Nanobody substitutions against a bacterial Roadblock/LC7 family protein

The target is a Roadblock/LC7 family protein from bacteria.

Target sequence: MSLDKGLQKVMSEVPGCIACGYVDMVSGMNLGVKTVESHPAEVIELVAAATAEMFQGQTISMIERLFKKARGVKDDGSHFINEIIFTSGNLIHVMLRGKKHTEHALVVVCPTSTNLGMALSKARLVLESVENSL

Starting nanobody (VHH), numbered sequentially along the chain: QVQLQESGGGLVQPGGSLRLSCAASGFTFSKTNMYWVRQAPEKGLEWVSTIYAKDGDTYYKDSVKGRFTVSRDNAKNTLYLQMNSLKPEDAAQYYCAAFPRVNGIRNGYRGQGTQVTVSS

In silico complex, binder last:
């Protein structure tokens, strides 16, 4: 299954989904994007870049290392943040770190009228399908 | 100082092949994920392929899967893109890119690019 088909599954299974993307968090680039209707491409790309920064930008990575050191935990390169949920304007953003590919994130965008609990549940379930479509 | 230098572009007929190279310096190449991106006239940058440093796993944009092969030679600090069965839609300026951590800061770098032209 191709990534394009995996993202189409996200669009169909996550209620209210108007856009989704699969982001390489090291580069901040979308590896694939799907939208229901036209959206400014630059907005979608900015969300991808912001996703990478929020999950594992310089400041977050520094905090992760300091926390692990302070707790006596061996630094294994793992990251603290697994999921990020926020609103911007009329939109809800649900961002999930990959379980198989921890340098990837699935991004789902829905209207604020969407049932968040359902959208989050469905996004978590479909993440495996997206990762397997690589 | 991070440097990336692409080469190997040129003019080919549809169905032809090219092999791009990217010479890298100024960062630990063997520990750095490497990327190919491209830009056609009046279009934005488009991701093409990734090769990960940790496990060597490769990923491709759907439209190039099966035709393009990314590889790396860590001993030579060189990234490659083998492009087969080229189509007019593949014509673009091709760049290699990397996002190394330098002095604790992760920044993006790319070279000046190499032109791939596909015409009958």

All structures and binding effects here are computed rather than measured, and only experiments could confirm them.

The first mutant is Asn33→Val, in CDR1 of the binder. The starting design, which serves as the reference, cannot be placed reliably on the target, so what Asn33 touches is unknown. The mutant's predicted affinity appears lower than that of the reference. Its placement is also uncertain, so no contact explains the cost of trading a polar amide for a branched hydrophobic side chain. Asn33 stays.

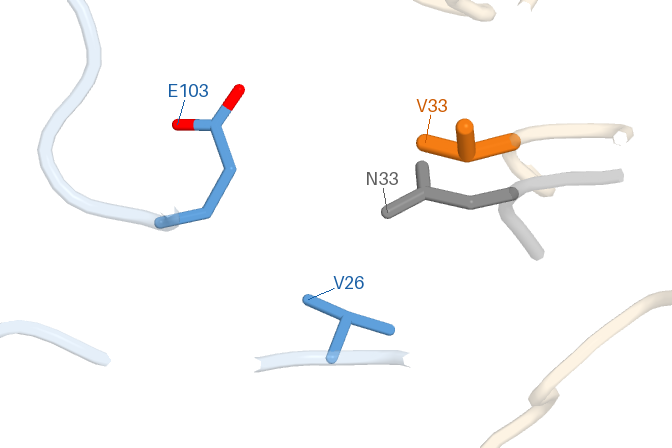
Asn33→Val near target Val26 and Glu103, with the old side chain in gray, the new one in orange and target residues in blue. These views use one predicted model apiece and draw its polar contacts as dashes; the description keeps to bonds found in a majority of the models.

Tyr52→Lys replaces an aromatic ring in CDR2 with a flexible, positively charged chain. Again, no partners can be assigned to the old residue. The substitution is expected to leave the binder less able to bind the target. No dependable binding mode emerges with lysine either, which leaves the reason open, and the reference is unchanged.

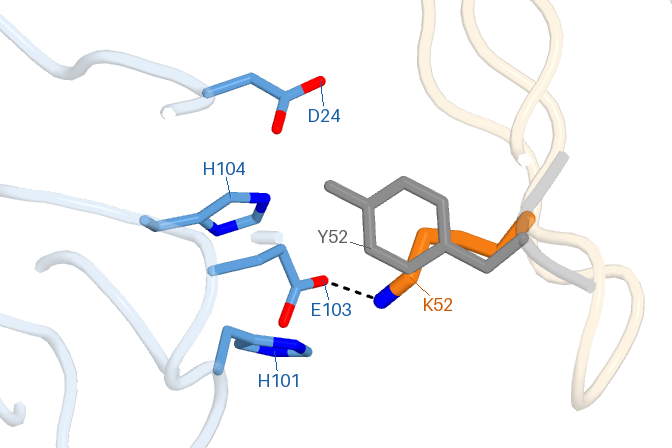
Tyr52→Lys, with target Asp24, His101, Glu103 and His104.

Pro100→Gln changes a CDR3 residue whose contacts in the reference are likewise undefined. It is predicted to favor complex formation by a large margin. The nanobody now takes a well-defined position on the target, yet Gln100 itself makes no lasting contact. The benefit is therefore probably indirect: proline restricts the backbone and lacks an amide hydrogen, and replacing it may let CDR3 adopt a shape that presents the neighboring side chains to the target. This mutant becomes the reference.

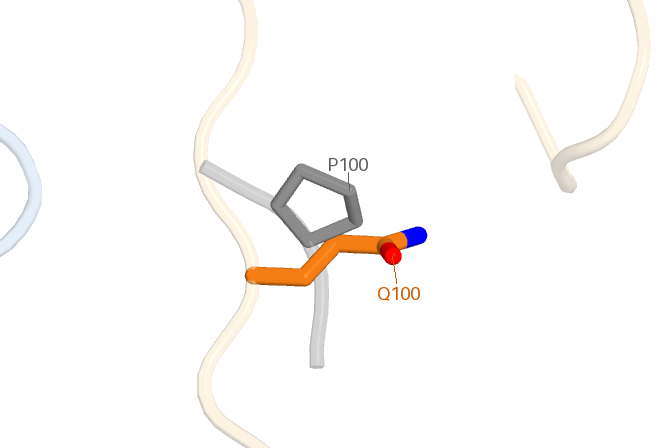
Pro100→Gln, with no target residue near enough to be drawn.

Arg101→Lys alters the next CDR3 residue. The arginine forms a salt bridge with Glu53 on a target helix, lies against target Gln56, and hydrogen bonds to the backbone of Met25 and Gln56. The mutant is expected to lose affinity for the target. Lysine retains only the bond to the Gln56 backbone, and binder Trp47 also loses contact with target Met29. Positive charge alone seems insufficient here, perhaps because arginine's broad guanidinium group can reach several acceptors that a single amine cannot span. Arg101 is kept.

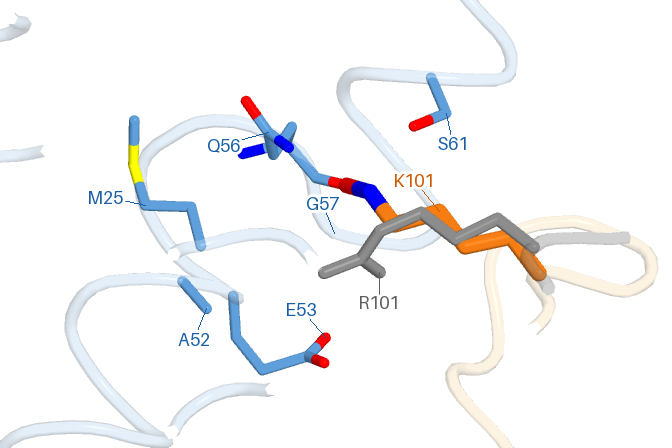
Arg101→Lys, with target Met25, Ala52, Glu53 and Gln56 among the residues shown.

Phe99→Ile, also in CDR3, replaces a ring that rests on target Val26, Ser27 and Met29. With isoleucine in the binder, computed affinity holds at about the same level. The smaller side chain touches only Ser27. Elsewhere, binder Tyr59 meets target His104, binder Asn103 meets target Arg65, and binder Arg101 trades its bond to the Gln56 backbone for one to Val26. Binder Arg106 loses its packing with target Ser27 and its salt bridge with Glu53. These gains and losses may roughly cancel, and the reference keeps Phe99.

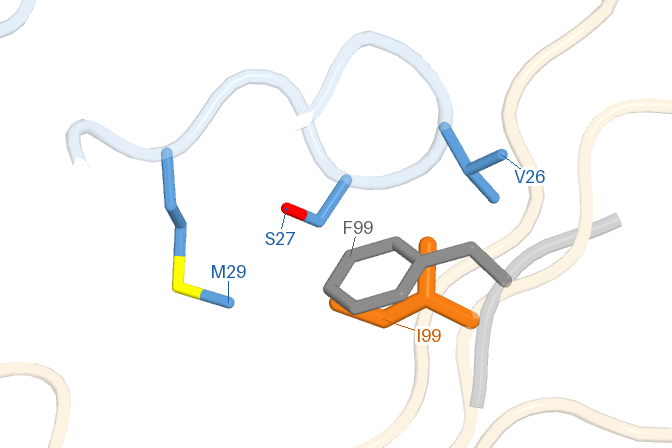
Phe99→Ile, with target Val26, Ser27 and Met29.

Tyr35→Asn shortens a CDR1 side chain that hydrogen bonds to Asp24 on a target strand and sits against Asp24, Ser27 and Met29. On this prediction, the substitution would make binding far weaker. The nanobody no longer has a reliable position on the target. Tyrosine plausibly acts as an anchor, its ring covering the surface while its hydroxyl reaches the carboxylate, and asparagine is probably too short for either role. Tyr35 remains.

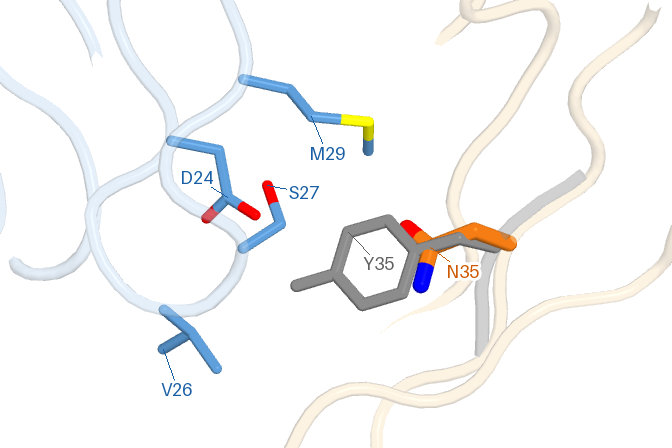
Tyr35→Asn, with target Asp24, Val26, Ser27 and Met29.

Gly104→Tyr adds a large side chain in CDR3, where the glycine makes a backbone-to-backbone hydrogen bond with target Gln58. Compared with the reference, the mutant's modelled affinity is lower. The tyrosine lies against target Gln58, Met62 and Arg65 and hydrogen bonds to Arg65, while binder Tyr59 picks up target His104. However, binder Arg101 loses its salt bridge with Glu53 and its bond to the Met25 backbone, and binder Phe99 leaves target Val26. Making room for the ring may pull the loop away from more valuable interactions. The substitution is dropped.

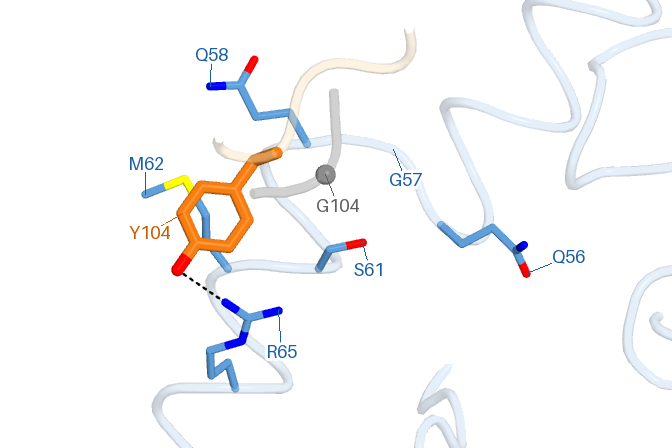
Gly104→Tyr, with target Gln58, Met62, Arg65 and nearby residues.

Asp57→Arg reverses the charge of a CDR2 residue that has no persistent contact with the target. The mutant is predicted to be better able to bind. Arg57 hydrogen bonds to His101 in a target loop, binder Tyr59 gains contact with target His104, and binder Arg101 with target Ala52. In exchange, binder Phe99 leaves Met29, Arg101 loses its bond to the Gln56 backbone, and Arg106 its salt bridge with Glu53. The longer side chain likely helps by reaching a loop that aspartate cannot, and removing a negative charge near target Glu103 may contribute. The new reference carries Arg57 along with Gln100.

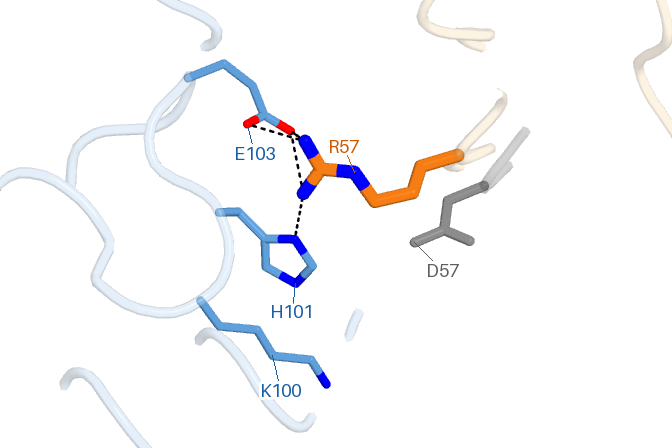
Asp57→Arg, with target Lys100, His101 and Glu103.

Asn103→Gln adds a methylene to a CDR3 side chain that hydrogen bonds to target Arg65. In the model, this disfavors complex formation. Glutamine only grazes target Gln58 and Arg65. The contacts given up with Asp57→Arg return, but binder Tyr52 loses its bond to target Asp24, binder Asp62 leaves target Ser2, and Arg101 leaves Ala52. The longer amide may be poorly placed to bond with Arg65, and the distant changes suggest a shift in how the nanobody sits. Asn103 is retained.

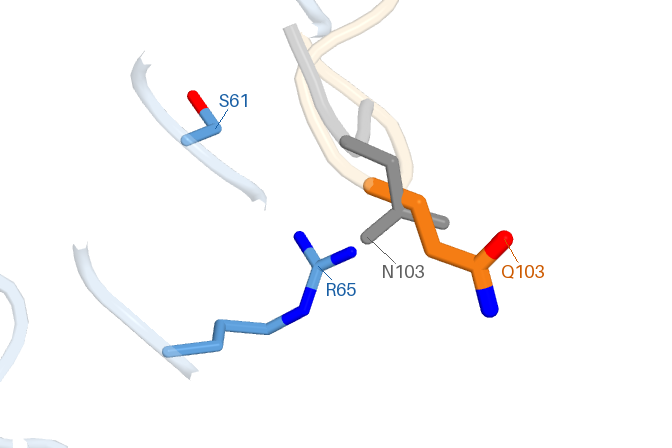
Asn103→Gln, with target Ser61 and Arg65.

Arg106→His replaces a CDR3 residue that leans on target Ser27 and hydrogen bonds to its backbone. The mutant is predicted to lose affinity. Histidine preserves the hydrogen bond but not the packing. It is shorter and mostly neutral at physiological pH, so it may also give up some attraction to nearby target Glu53, although the current reference has no salt bridge from this position. Arg106 stays.

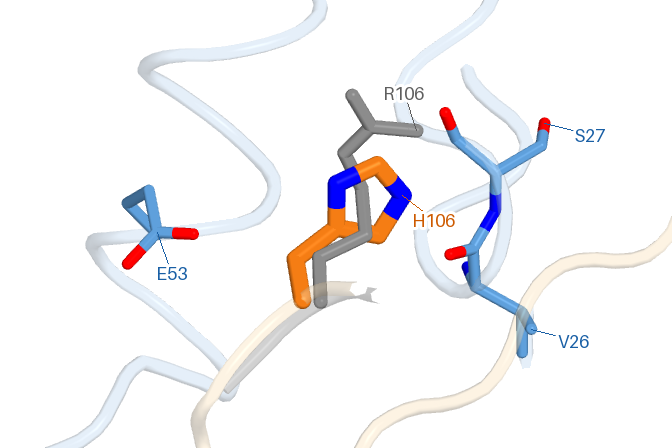
Arg106→His, with target Val26, Ser27 and Glu53.

Gly104→Thr puts a small, branched side chain in CDR3. In the current reference, the glycine only brushes target Glu53, Gln56, Gly57, Gln58 and Ser61. With threonine in place, computed affinity falls. Thr104 contacts target Met62, but binder Arg101 loses its salt bridge with Glu53, its bond to the Met25 backbone and its contact with Ala52. Tyrosine disturbs the same salt bridge and backbone bond, which suggests that the loop needs glycine's small size or backbone freedom to position Arg101. The reference keeps glycine.

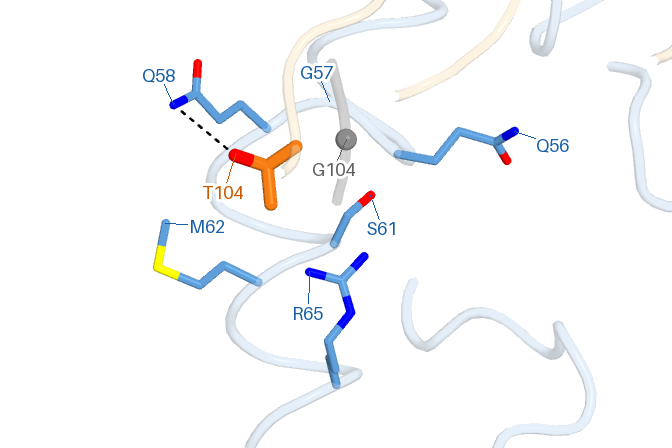
Gly104→Thr, with target Gln56, Gly57, Gln58, Ser61, Met62 and Arg65.

Tyr35→Trp enlarges the CDR1 ring that still bonds to target Asp24 and covers Asp24, Ser27 and Met29. By this calculation, binding would be weaker. Tryptophan also hydrogen bonds to Asp24 and touches Ser27 and Met29, but its packing moves from Asp24 to Val26, and binder Arg101 loses contact with target Ala52. With so much preserved, the contacts explain the result only in part; the bulkier indole may fit less snugly. The substitution is not carried forward.

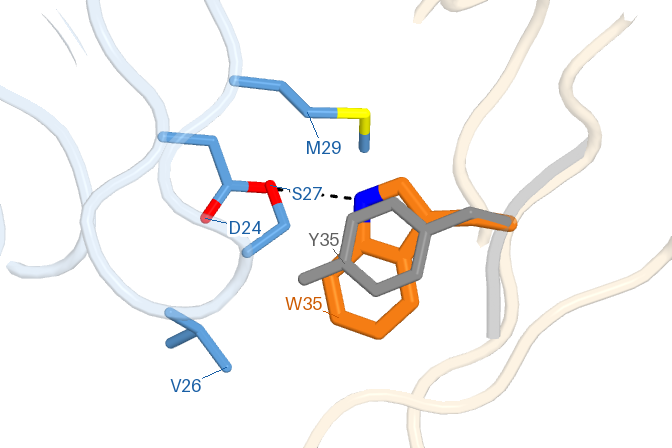
Tyr35→Trp, with target Asp24, Val26, Ser27 and Met29.

Tyr52→Arg changes a CDR2 residue that, in this reference, hydrogen bonds to target Asp24 and rests against target Glu103. The mutant's predicted affinity is far higher than that of the reference. Arg52 gives up the Asp24 bond and forms a salt bridge with Glu103. Binder Phe99 regains Met29 and Arg106 regains its salt bridge with Glu53, while Arg101 loses its Met25 backbone bond and its packing with Ala52 and Gln56. Pairing a positive charge with this acidic patch is the likely benefit. Lysine's earlier result at this position may reflect its shorter reach, or the unsettled binder it is tested in, which still has Pro100 and Asp57; the two mutants cannot separate these explanations. Arg52 joins the reference.

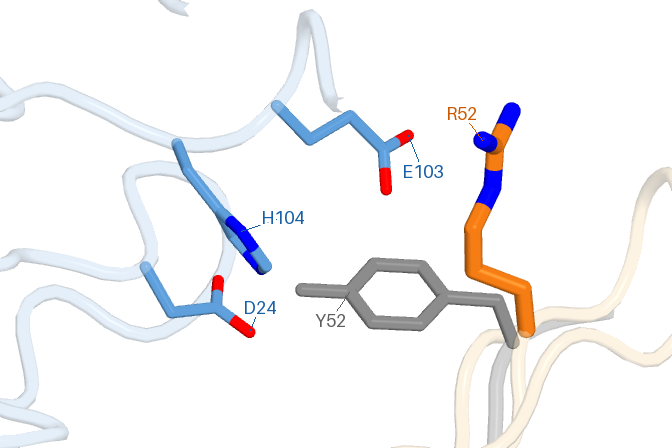
Tyr52→Arg, with target Asp24, Glu103 and His104.

Tyr59→Asn removes a CDR2 ring that hydrogen bonds to target His101 and lies against His101, His104 and Leu134. The change is expected to leave the nanobody less able to bind. Asparagine makes only glancing contact with His104 and Leu134. Hydrogen bonds from binder Asn33 to target Glu103 and from binder Arg57 to His101 disappear, and binder Asp62 comes close to the similarly charged target Asp4. The ring probably both fills this patch and steadies the surrounding polar contacts. Tyr59 is kept.

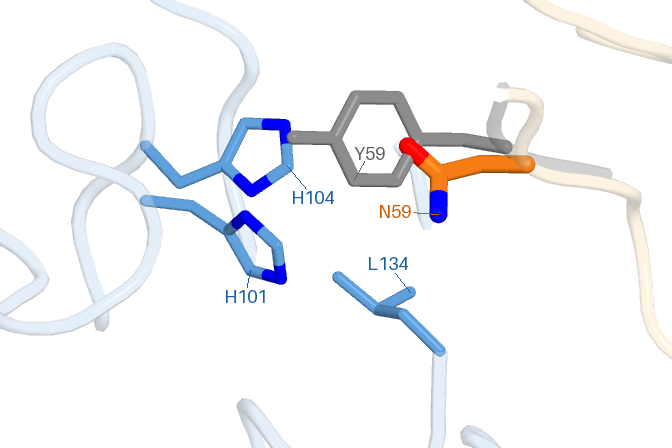
Tyr59→Asn, with target His101, His104 and Leu134.

Tyr35→Thr keeps a hydroxyl in CDR1 on a much shorter side chain, where tyrosine bonds to target Asp24 and contacts Asp24, Ser27 and Met29. The substitution is predicted to disfavor complex formation. Threonine has no consistent partner on the target. Binder Arg101 recovers its Met25 backbone bond, but Arg106 loses its salt bridge with Glu53, and like charges approach each other: binder Arg57 with target Lys100, and binder Asp62 with target Asp4. Taken with asparagine and tryptophan, this suggests that the site suits tyrosine's particular length and shape. The reference is unchanged.

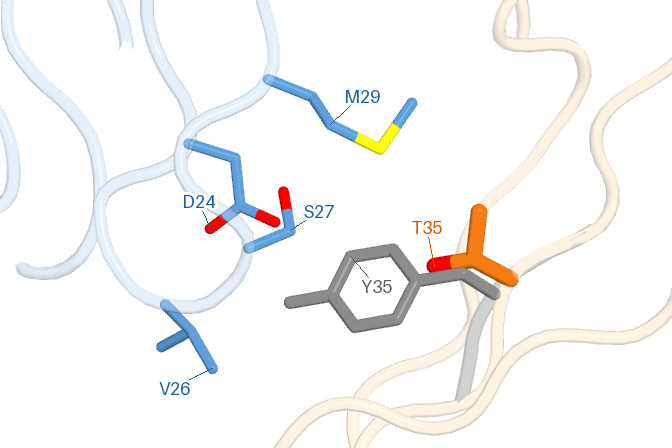
Tyr35→Thr, with target Asp24, Val26, Ser27 and Met29.

The best design overall combines Tyr52→Arg, Asp57→Arg and Pro100→Gln. It is predicted to bind far better than the start, and its interface is modelled with confidence.

Final sequence: QVQLQESGGGLVQPGGSLRLSCAASGFTFSKTNMYWVRQAPEKGLEWVSTIRAKDGRTYYKDSVKGRFTVSRDNAKNTLYLQMNSLKPEDAAQYYCAAFQRVNGIRNGYRGQGTQVTVSS

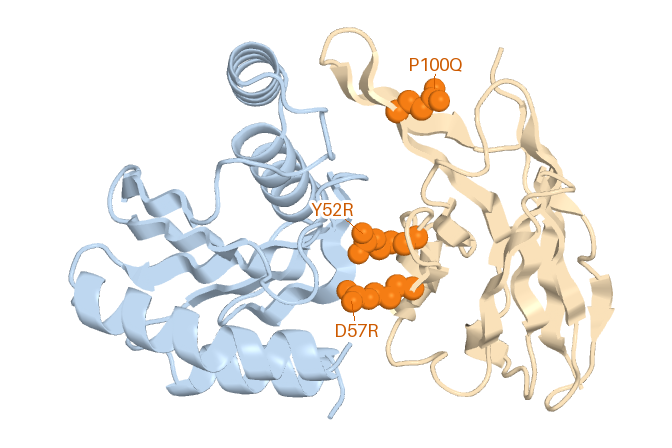
The final complex, with the target in pale blue, the binder in pale orange and the side chains that differ from the start as orange spheres.

Against this target, the predictions favor aromatic contacts flanked by arginines. Binder position 35 prefers tyrosine, which bonds to target Asp24 and covers Ser27 and Met29. Binder Val37, Trp47 and Phe99 add hydrophobic contact around Met29, with isoleucine about as good at 99 in the background tested. Tyrosine is also favored at 59, against target His101, His104 and Leu134. Arginine is favored at 52 for target Glu103, at 57 for the target loop at Lys100 and His101, and at binder positions 101 and 106 for target Glu53 and the nearby backbone. Asparagines at binder positions 33 and 103 hydrogen bonded to target Glu103 and Gln58, the latter through the binder backbone, complete the CDR contacts. Framework Asp62 and Lys65 reach the two ends of the target chain, though neither is tested.

The predictions also favor a CDR3 free to settle on the target, with glutamine rather than proline at 100 and glycine at 104. They argue against shrinking either tyrosine, enlarging Tyr35, or adding contacts at the cost of the salt bridge from binder Arg101 to target Glu53. Even the mild-looking Arg101→Lys, Asn103→Gln and Arg106→His lower predicted affinity, so reach and geometry appear to matter as well as charge and polarity.